User: The target is a MurR/RpiR family transcriptional regulator from Mesorhizobium: MANVELLAARPVSQRPMPARNGRPTPPPTLVAALASGPKLVAKHPALGDFLRSRWADAAFMTATGMAEATGLPTTTLIRLLAALGYPNFRSFRDTVRAQLRST

The starting nanobody, numbered sequentially like the target, is: DVQLVESGGGLVQPGGSLRLSCAASGFTLSNYNNGWFRQAPGKEREFIGAISLEDLDIFYAVSVKGRFTISRDNSKNTLYLQMNSLRPEDTAVYYCAAIEEVRRRGGVQYYWGQGTLVTVSS

Structure prediction before any mutation:
């Protein structure tokens, strides 16, 4: 029973903590992909914003969740990730997880 | 009443072991991603490891791989961190987290416990 906000108090954050990704280094393949496809990113600003500032969240997301976060149909997200060099969502998420592990 | 409560921290000598527990109440841990994090005084929070909800994969920071093990007992609604071969550099407050994929607006939301102090010192 996840996300039933009307029925129960949410878990309490007891401490203000520094952001988890204060200044984490993005995956090098993502940096390269964004540099090679500036028109793609400009056409999809919410995807661009996600990839620049929230990429680490993808470690804990689904393809559907990232599609919703970026305002895209899931099939469109998958095609755009492939155009950026990630053949499928799992490949993108594994790259994010590998980078999170090294930080 | 919704809570995450870490326990099991303490003082241990280098090379020693500790097992941390994170008991959840008011919600079901296995409906979320679960993670362990730590923060030494004056430093940024460091990722330790997590269980992914979607694929049940367990992954660890390089600094702890091979020494730390995450497990979860769903019947007790409790996440564990087994820490072996402890080093002074492992000294920190350890936090568990439930990590929610936020629909519609996207991203993730972290829900933290209060933390438990682990001190590794001779």
């Amino acid at each position: 029973m996840a996300n039933v906000e009307l029925l129960a108090a949410r878990p309490v954050s007891q401490r203000p903590m520094p952001a988890r990704n204060g200044r984490p280094t993005p995956p090098p393949t993502l940096v390269a992909a964004l540099a090679s496809g500036p028109k793609l990113v400009a056409k999809h600003p919410a995807l661009g914003d996600f990839l620049r500032s929230r990429w680490a969240d993808a470690a804990f997301m689904t393809a559907t969740g990232m599609a919703e976060a970026t305002g895209l149909p899931t099939t469109t997200l998958i095609r755009l990730l492939a155009a950026l060099g990630y053949p499928n969502f799992r490949s993108f998420r594994d790259t994010v997880r590998a980078q999170l592990r090294s930080t | 009443d919704v809570q995450l409560v870490e326990s099991g921290g303490g003082l241990v000598q280098p090379g020693g072991s500790l097992r941390l527990s994170c008991a959840a109440s008011g919600f079901t841990l296995s409906n979320y991603n679960n993670g362990w994090f730590r923060q030494a005084p004056g430093k940024e929070r460091e990722f330790i490891g997590a269980i992914s909800l979607e694929d049940l994969d367990i992954f660890y920071a390089v600094s702890v791989k091979g020494r730390f093990t995450i497990s979860r007992d769903n019947s007790k609604n409790t996440l564990y961190l087994q820490m072996n071969s402890l080093r002074p550099e492992d000294t920190a407050v350890y936090y568990c987290a439930a990590i929610e994929e936020v629909r519609r607006r996207g991203g993730v939301q972290y829900y933290w416990g209060q933390g438990t102090l682990v001190t590794v010192s001779s």

Reply: All structures and effects of edits here are inferred from computational predictions, not measured.

User: In the binder's CDR3, Arg103 forms a salt bridge with target Glu68, and Tyr111 rests against target Arg10. Is R103Y with Y111F a downgrade?

Reply: Yes, a predicted downgrade. No reliable binding pose emerges. Losing the charge pair may matter, but the two edits' effects cannot be separated.

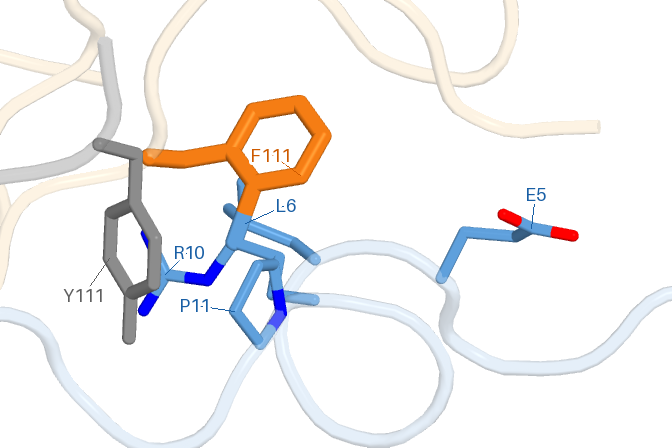
Y111F near target Arg10 and Pro11, with the old side chain gray, the new one orange and target residues blue. Throughout, dashed lines are the polar contacts of just the one model drawn; some don't hold up in repeat predictions, and the text doesn't count them.

User: Binder Glu101 touches target Met61 and hydrogen-bonds to target Thr62's backbone and side chain. Verdict on E101S with R103Y?

Reply: Strongly detrimental in the prediction, with no dependable pose. Serine is probably too short to bond as glutamate does, and tyrosine again cannot supply the salt bridge.

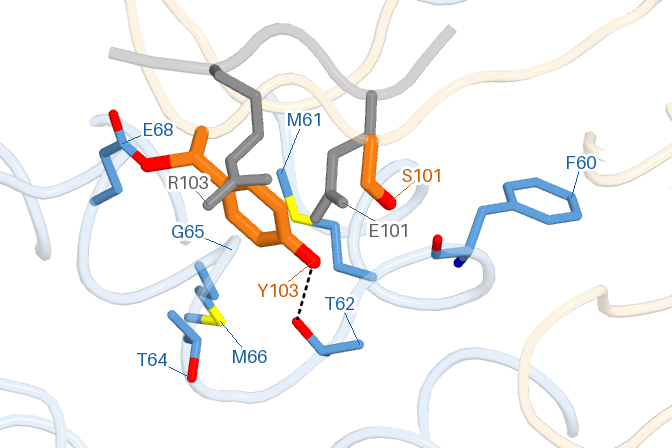
E101S and R103Y beside target Met61, Thr62 and Glu68.

User: In CDR1, Tyr32 grazes the target's first three residues, while Asn33 lies against target Phe60 and hydrogen-bonds to its backbone. Categorise Y32L, N33Y and E101N together.

Reply: Sharply affinity-reducing, as modelled. The placement is uncertain. Tyrosine may crowd target Phe60, and asparagine may fall short of target Thr62.

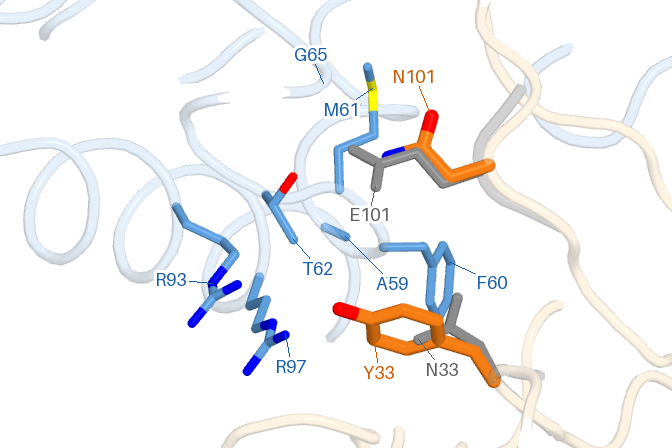
E101N and N33Y overlaid on the earlier pose, near target Phe60 and Thr62.

User: CDR3's Val108 sits against target Asp57 and Met61. How does V108Y look for binding?

Reply: Very poor; predicted binding deteriorates greatly. No convincing complex forms, suggesting that the ring is too large for the space valine fills.

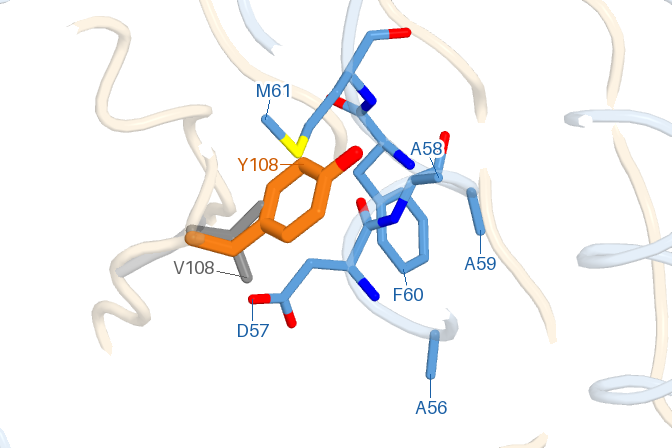
V108Y overlaid on the earlier pose, near target Asp57 and Met61.

User: CDR1's Phe27 has no consistent contact, while CDR2's Glu54 touches target Thr62 and pairs with target Arg93. What is the net effect of F27E with E54D?

Reply: A net gain in predicted binding, so this becomes the working design. Binder Asp54 keeps both contacts, and Glu27 finds no steady partner. The pose shifts, bringing binder Glu101 against target Gly65 and Tyr111 away from target Arg10. The shorter acid may fit better, though either edit could be responsible.

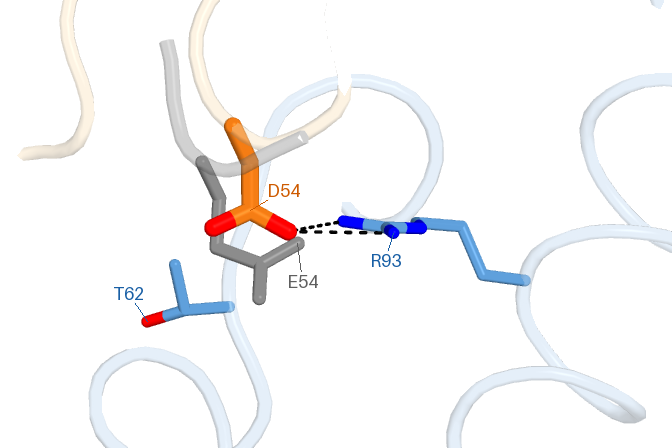
E54D beside target Thr62 and Arg93.

User: CDR3's Ile99 leans on target Phe60. Is I99W favourable?

Reply: No, it is predicted to be highly unfavourable, leaving no trustworthy pose. Tryptophan is also hydrophobic, but probably overfills this spot.

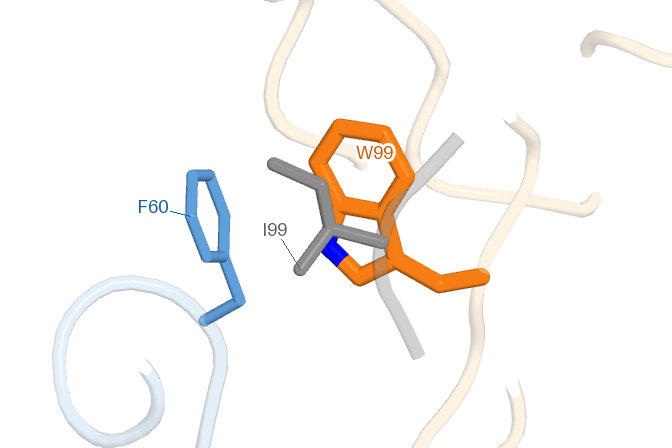
I99W beside target Phe60.

User: Binder Asp55 forms salt bridges with target Arg93 and Arg97, while CDR3's Gly106 and Gly107 skim the target around Arg54 and Ala69. Is the D55Q, G106M, G107K variant a downgrade?

Reply: Yes, a large predicted downgrade, without a reliable pose. Neutral glutamine cannot form those salt bridges, a plausible cause, although the glycine replacements may contribute.

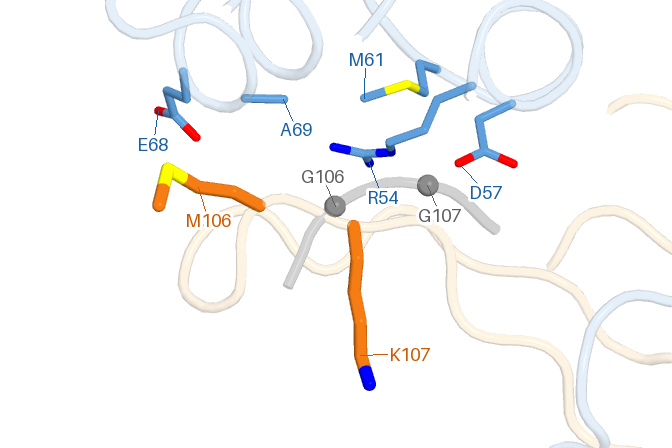
G106M and G107K near target Arg54, Asp57 and Ala69.

User: In CDR3, Glu100 lacks a steady contact and Arg105 brushes target Arg54. Verdict on E100Q with R105L?

Reply: Neutral in the prediction, so the working design stays. Neither new side chain has a steady partner. A shifted pose pairs binder Asp55 with target Arg90 and bonds binder Gly106's backbone to target Arg54, without evident benefit.

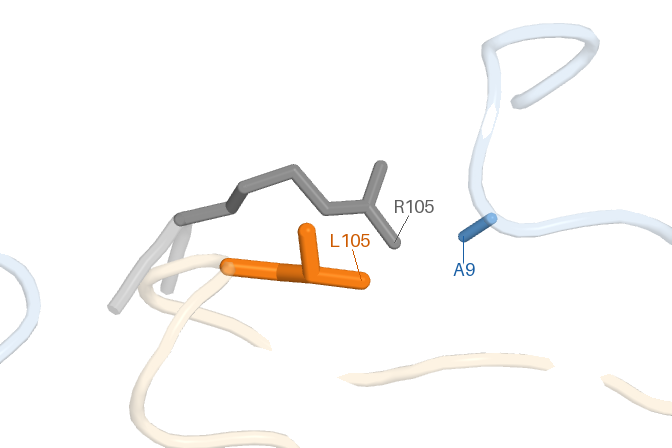
R105L with target Ala9.

User: Binder Val108 touches target Asp57 and Met61, while its neighbour Gln109 has no regular partner. Categorise V108P with Q109E.

Reply: Strongly affinity-reducing, as computed, with the pose unresolved. Proline may distort the loop that positions valine, but the added charge could also matter.

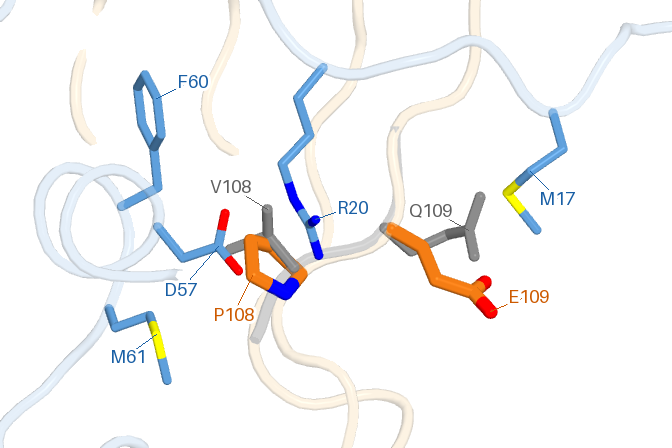
V108P and Q109E overlaid on the earlier pose, near target Arg20, Asp57 and Met61.

User: Binder Asp54 touches target Thr62 and pairs with target Arg93. How does D54L look?

Reply: Poor; predicted binding deteriorates. Leucine still touches target Thr62, but the salt bridge disappears and the pose shifts. Packing alone apparently cannot replace the charge, even with new framework contacts to target Met17.

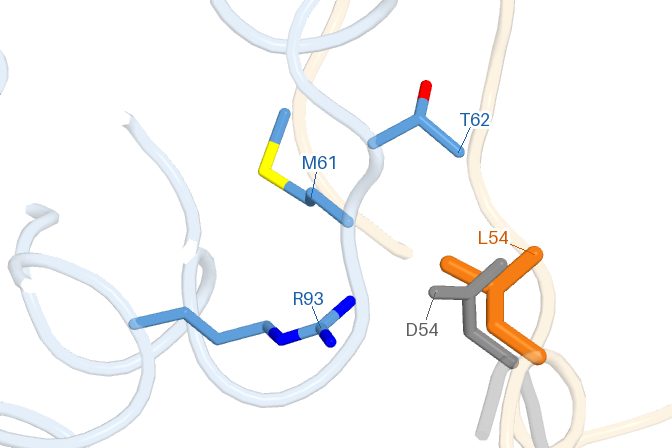
D54L beside target Thr62 and Arg93.

User: CDR2's Ser52 hydrogen-bonds to target Arg97, and binder Gly106 and Gly107 make only glancing contacts. What is the net effect of S52T, G106R and G107I?

Reply: No net effect is predicted, and the variant is not kept. Binder Thr52 nestles against target Phe60 and Arg97, and binder Arg106 engages target Arg54, Glu68 and Ala69. However, binder Asn33 loses its hydrogen bond as the pose shifts, so gains and losses may cancel.

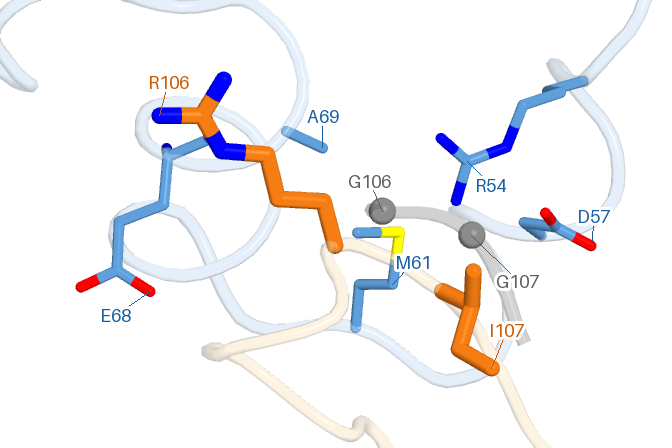
G106R and G107I near target Arg54, Glu68 and Ala69.

User: Binder Leu56 and Glu100 have no steady contacts, and Arg105 grazes target Arg54. Is combining L56G, E100Q and R105L favourable?

Reply: Yes, predicted favourable, and all three enter the working design. The links to target Arg90 and Arg54 seen with E100Q and R105L return, and binder Tyr110 meets target Met17. Since that pair alone is neutral, L56G appears to tip the balance. Glycine has no steady contact itself, but may let CDR2 turn more easily.

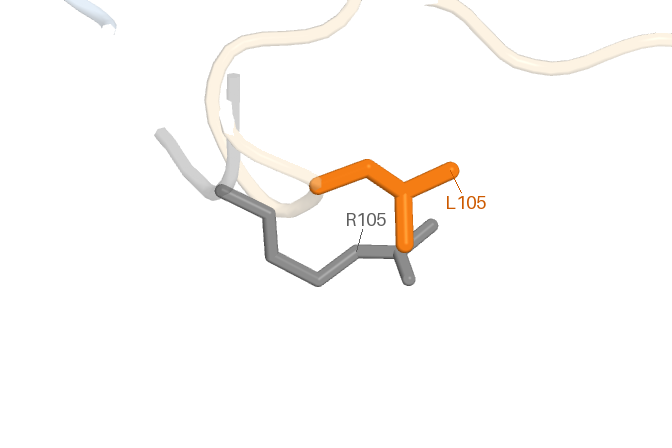
R105L, with no target residue close enough to draw.

User: Binder Asn33 hydrogen-bonds to target Phe60's backbone, and binder Gly107 lightly touches the target around Asp57 and Met61. Is N33F with G107N a downgrade?

Reply: Yes, a severe one in the prediction, with no credible pose. Phenylalanine adds bulk and cannot make that hydrogen bond, though replacing glycine may also strain CDR3.

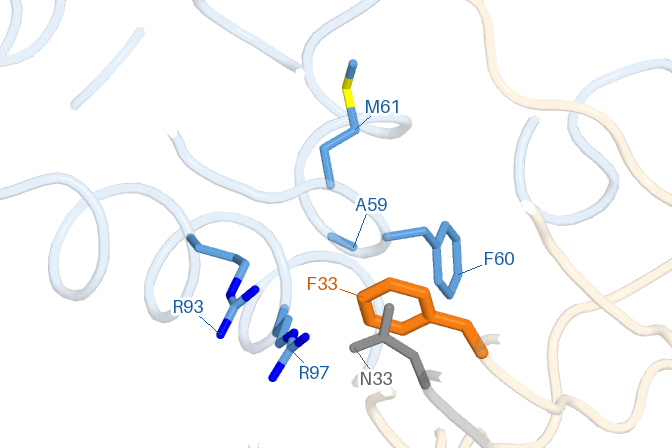
N33F near target Ala59, Phe60 and Met61.

User: Binder Ser52 still hydrogen-bonds to target Arg97. Verdict on S52T alone?

Reply: Beneficial, as modelled, and it joins the working design. Threonine trades the hydrogen bond for packing against target Phe60 and Arg97. Binder Phe59 also reaches target Leu100, while the bridge to target Arg90 goes. The extra methyl group probably fills a small gap.

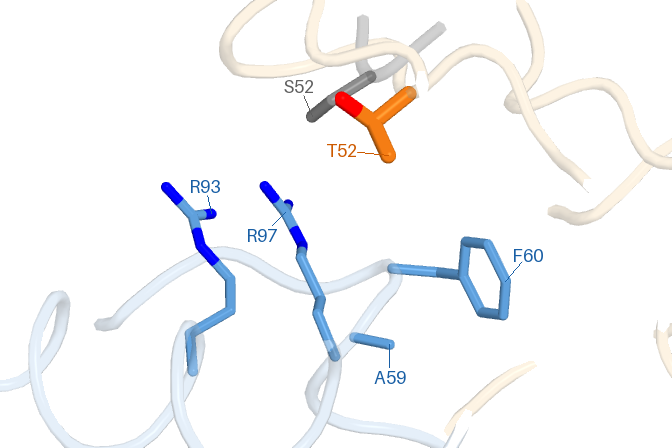
S52T beside target Phe60 and Arg97.

User: Binder Asp55 pairs with target Arg93 and Arg97, while binder Tyr111 now lacks a steady contact. Categorise D55E with Y111N.

Reply: Affinity-reducing, by prediction. Glutamate pairs with target Arg90 and Arg93 instead, and binder Thr52 and Asp54 lose their packing. The longer acid may push CDR2 out of position, although Y111N is not ruled out.

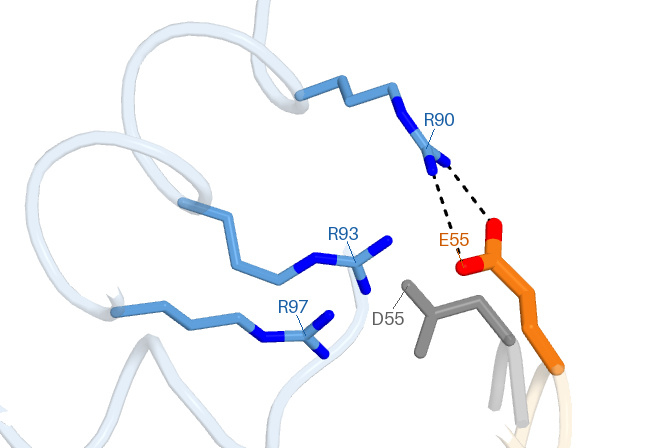
D55E among target Arg90, Arg93 and Arg97.

User: Binder Asp54 and Asp57 pair with target Arg93 and Arg97 respectively, and binder Val108 touches the target's Asp57 and Met61. How do D54E, D57T and V108L look together?

Reply: Very poor; expected binding falls steeply. Binder Glu54 and Leu108 keep those partners in a shifted pose, but Thr57 only grazes target Arg97, and binder Tyr60 loses its backbone bond to target Arg101. The missing salt bridge is a likely contributor, though no edit is isolated.

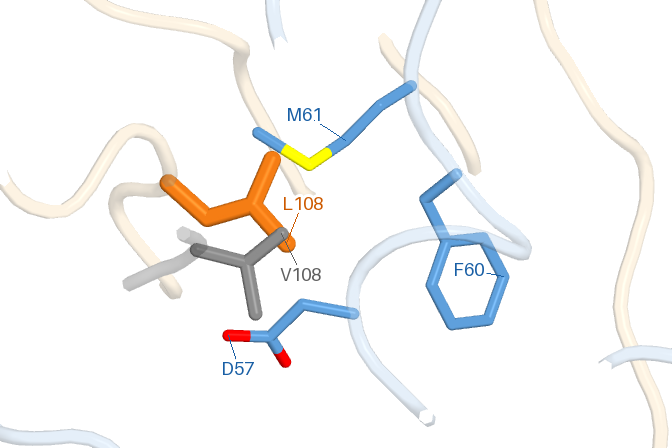
V108L beside target Asp57, Phe60 and Met61.

User: Binder Thr52 lies against target Phe60 and Arg97, and binder Asp54 engages target Thr62 and Arg93. What is the net effect of T52N with D54I?

Reply: A large net loss in predicted binding, with no settled pose. Isoleucine removes the charge, and asparagine may fit poorly where threonine packs.

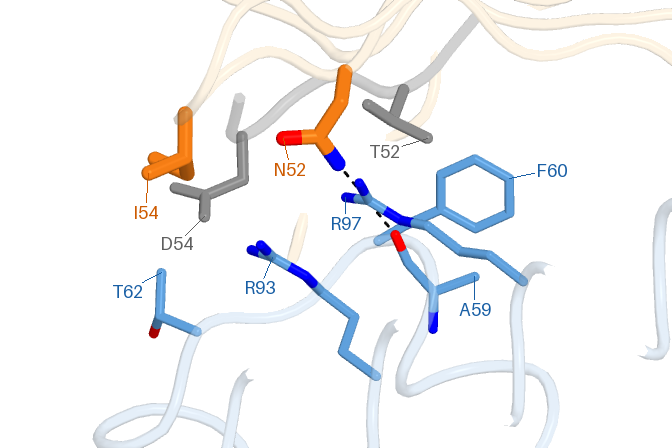
T52N and D54I near target Phe60, Arg93 and Arg97.

User: Binder Asn33 and Thr52 both contact target Phe60, and binder Asp54 pairs with target Arg93. Is the N33S, T52S, D54E variant favourable?

Reply: No, predicted unfavourable. Binder Ser33 touches target Phe60 without the hydrogen bond, Ser52 swaps packing for a bond to target Arg97, and Glu54 misses the salt bridge here. These losses plausibly add up.

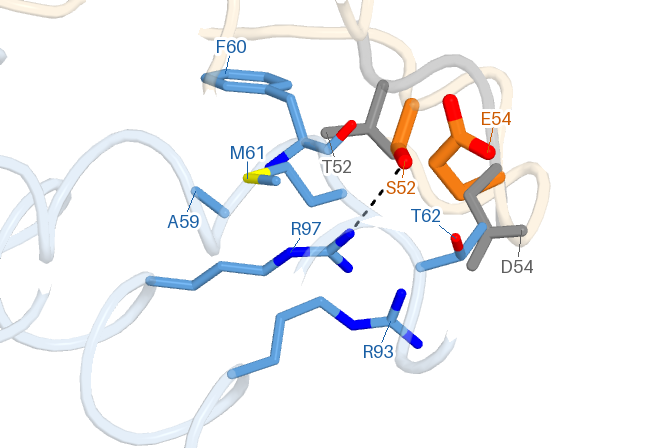
D54E and T52S near target Phe60, Thr62, Arg93 and Arg97.

User: Binder Asn33 and Glu101 hydrogen-bond to target Phe60 and Thr62 respectively, and Leu105 brushes target Arg54. Is combining N33S, E101M and L105Y a downgrade?

Reply: Yes, a predicted downgrade. Methionine keeps contact with target Met61 and Gly65 but loses Thr62, and serine scarcely reaches target Phe60. A new backbone bond from binder Tyr105 to target Arg54 apparently cannot make up for the lost hydrogen bonds.

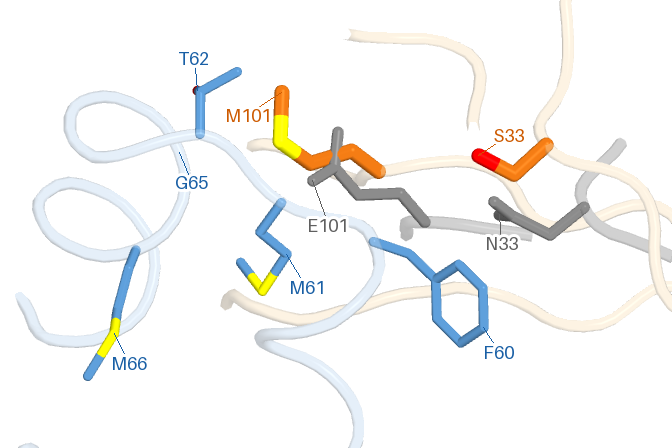
E101M and N33S near target Phe60, Met61, Thr62 and Gly65.

User: Which design is best overall, and what does this target want?

Reply: The working design carrying F27E, S52T, E54D, L56G, E100Q and R105L is predicted to bind far better than the start: DVQLVESGGGLVQPGGSLRLSCAASGETLSNYNNGWFRQAPGKEREFIGAITLDDGDIFYAVSVKGRFTISRDNSKNTLYLQMNSLRPEDTAVYYCAAIQEVRRLGGVQYYWGQGTLVTVSS

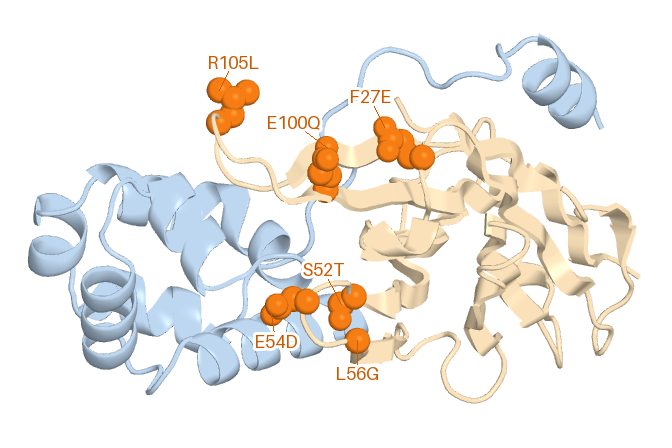
The whole final complex, with the target pale blue, the binder pale orange and the changed side chains as orange spheres.

The predictions favour an acidic CDR2 facing target Arg93 and Arg97, with aspartates at binder positions 54, 55 and 57. Around target Phe60, they favour close packing by binder Ala50, Thr52, Phe59 and Ile99, plus a hydrogen bond from Asn33 to the target backbone. In CDR3, they favour Glu101 for bonding to target Thr62 and compact Val108 against target Asp57 and Met61. The framework extends the interface, with Phe47 on target Leu100 and the backbones of binder Tyr60 and Val62 bonding to target Arg101. Glycine at binder position 56 seems to help indirectly.

They disfavour large aromatics at binder positions 99 and 108 and a hydrophobic replacement at 54. Variants with several edits also argue, less certainly, against rings at binder position 33, neutralising 55 or 57, lengthening 55, and replacing Glu101 or Arg103.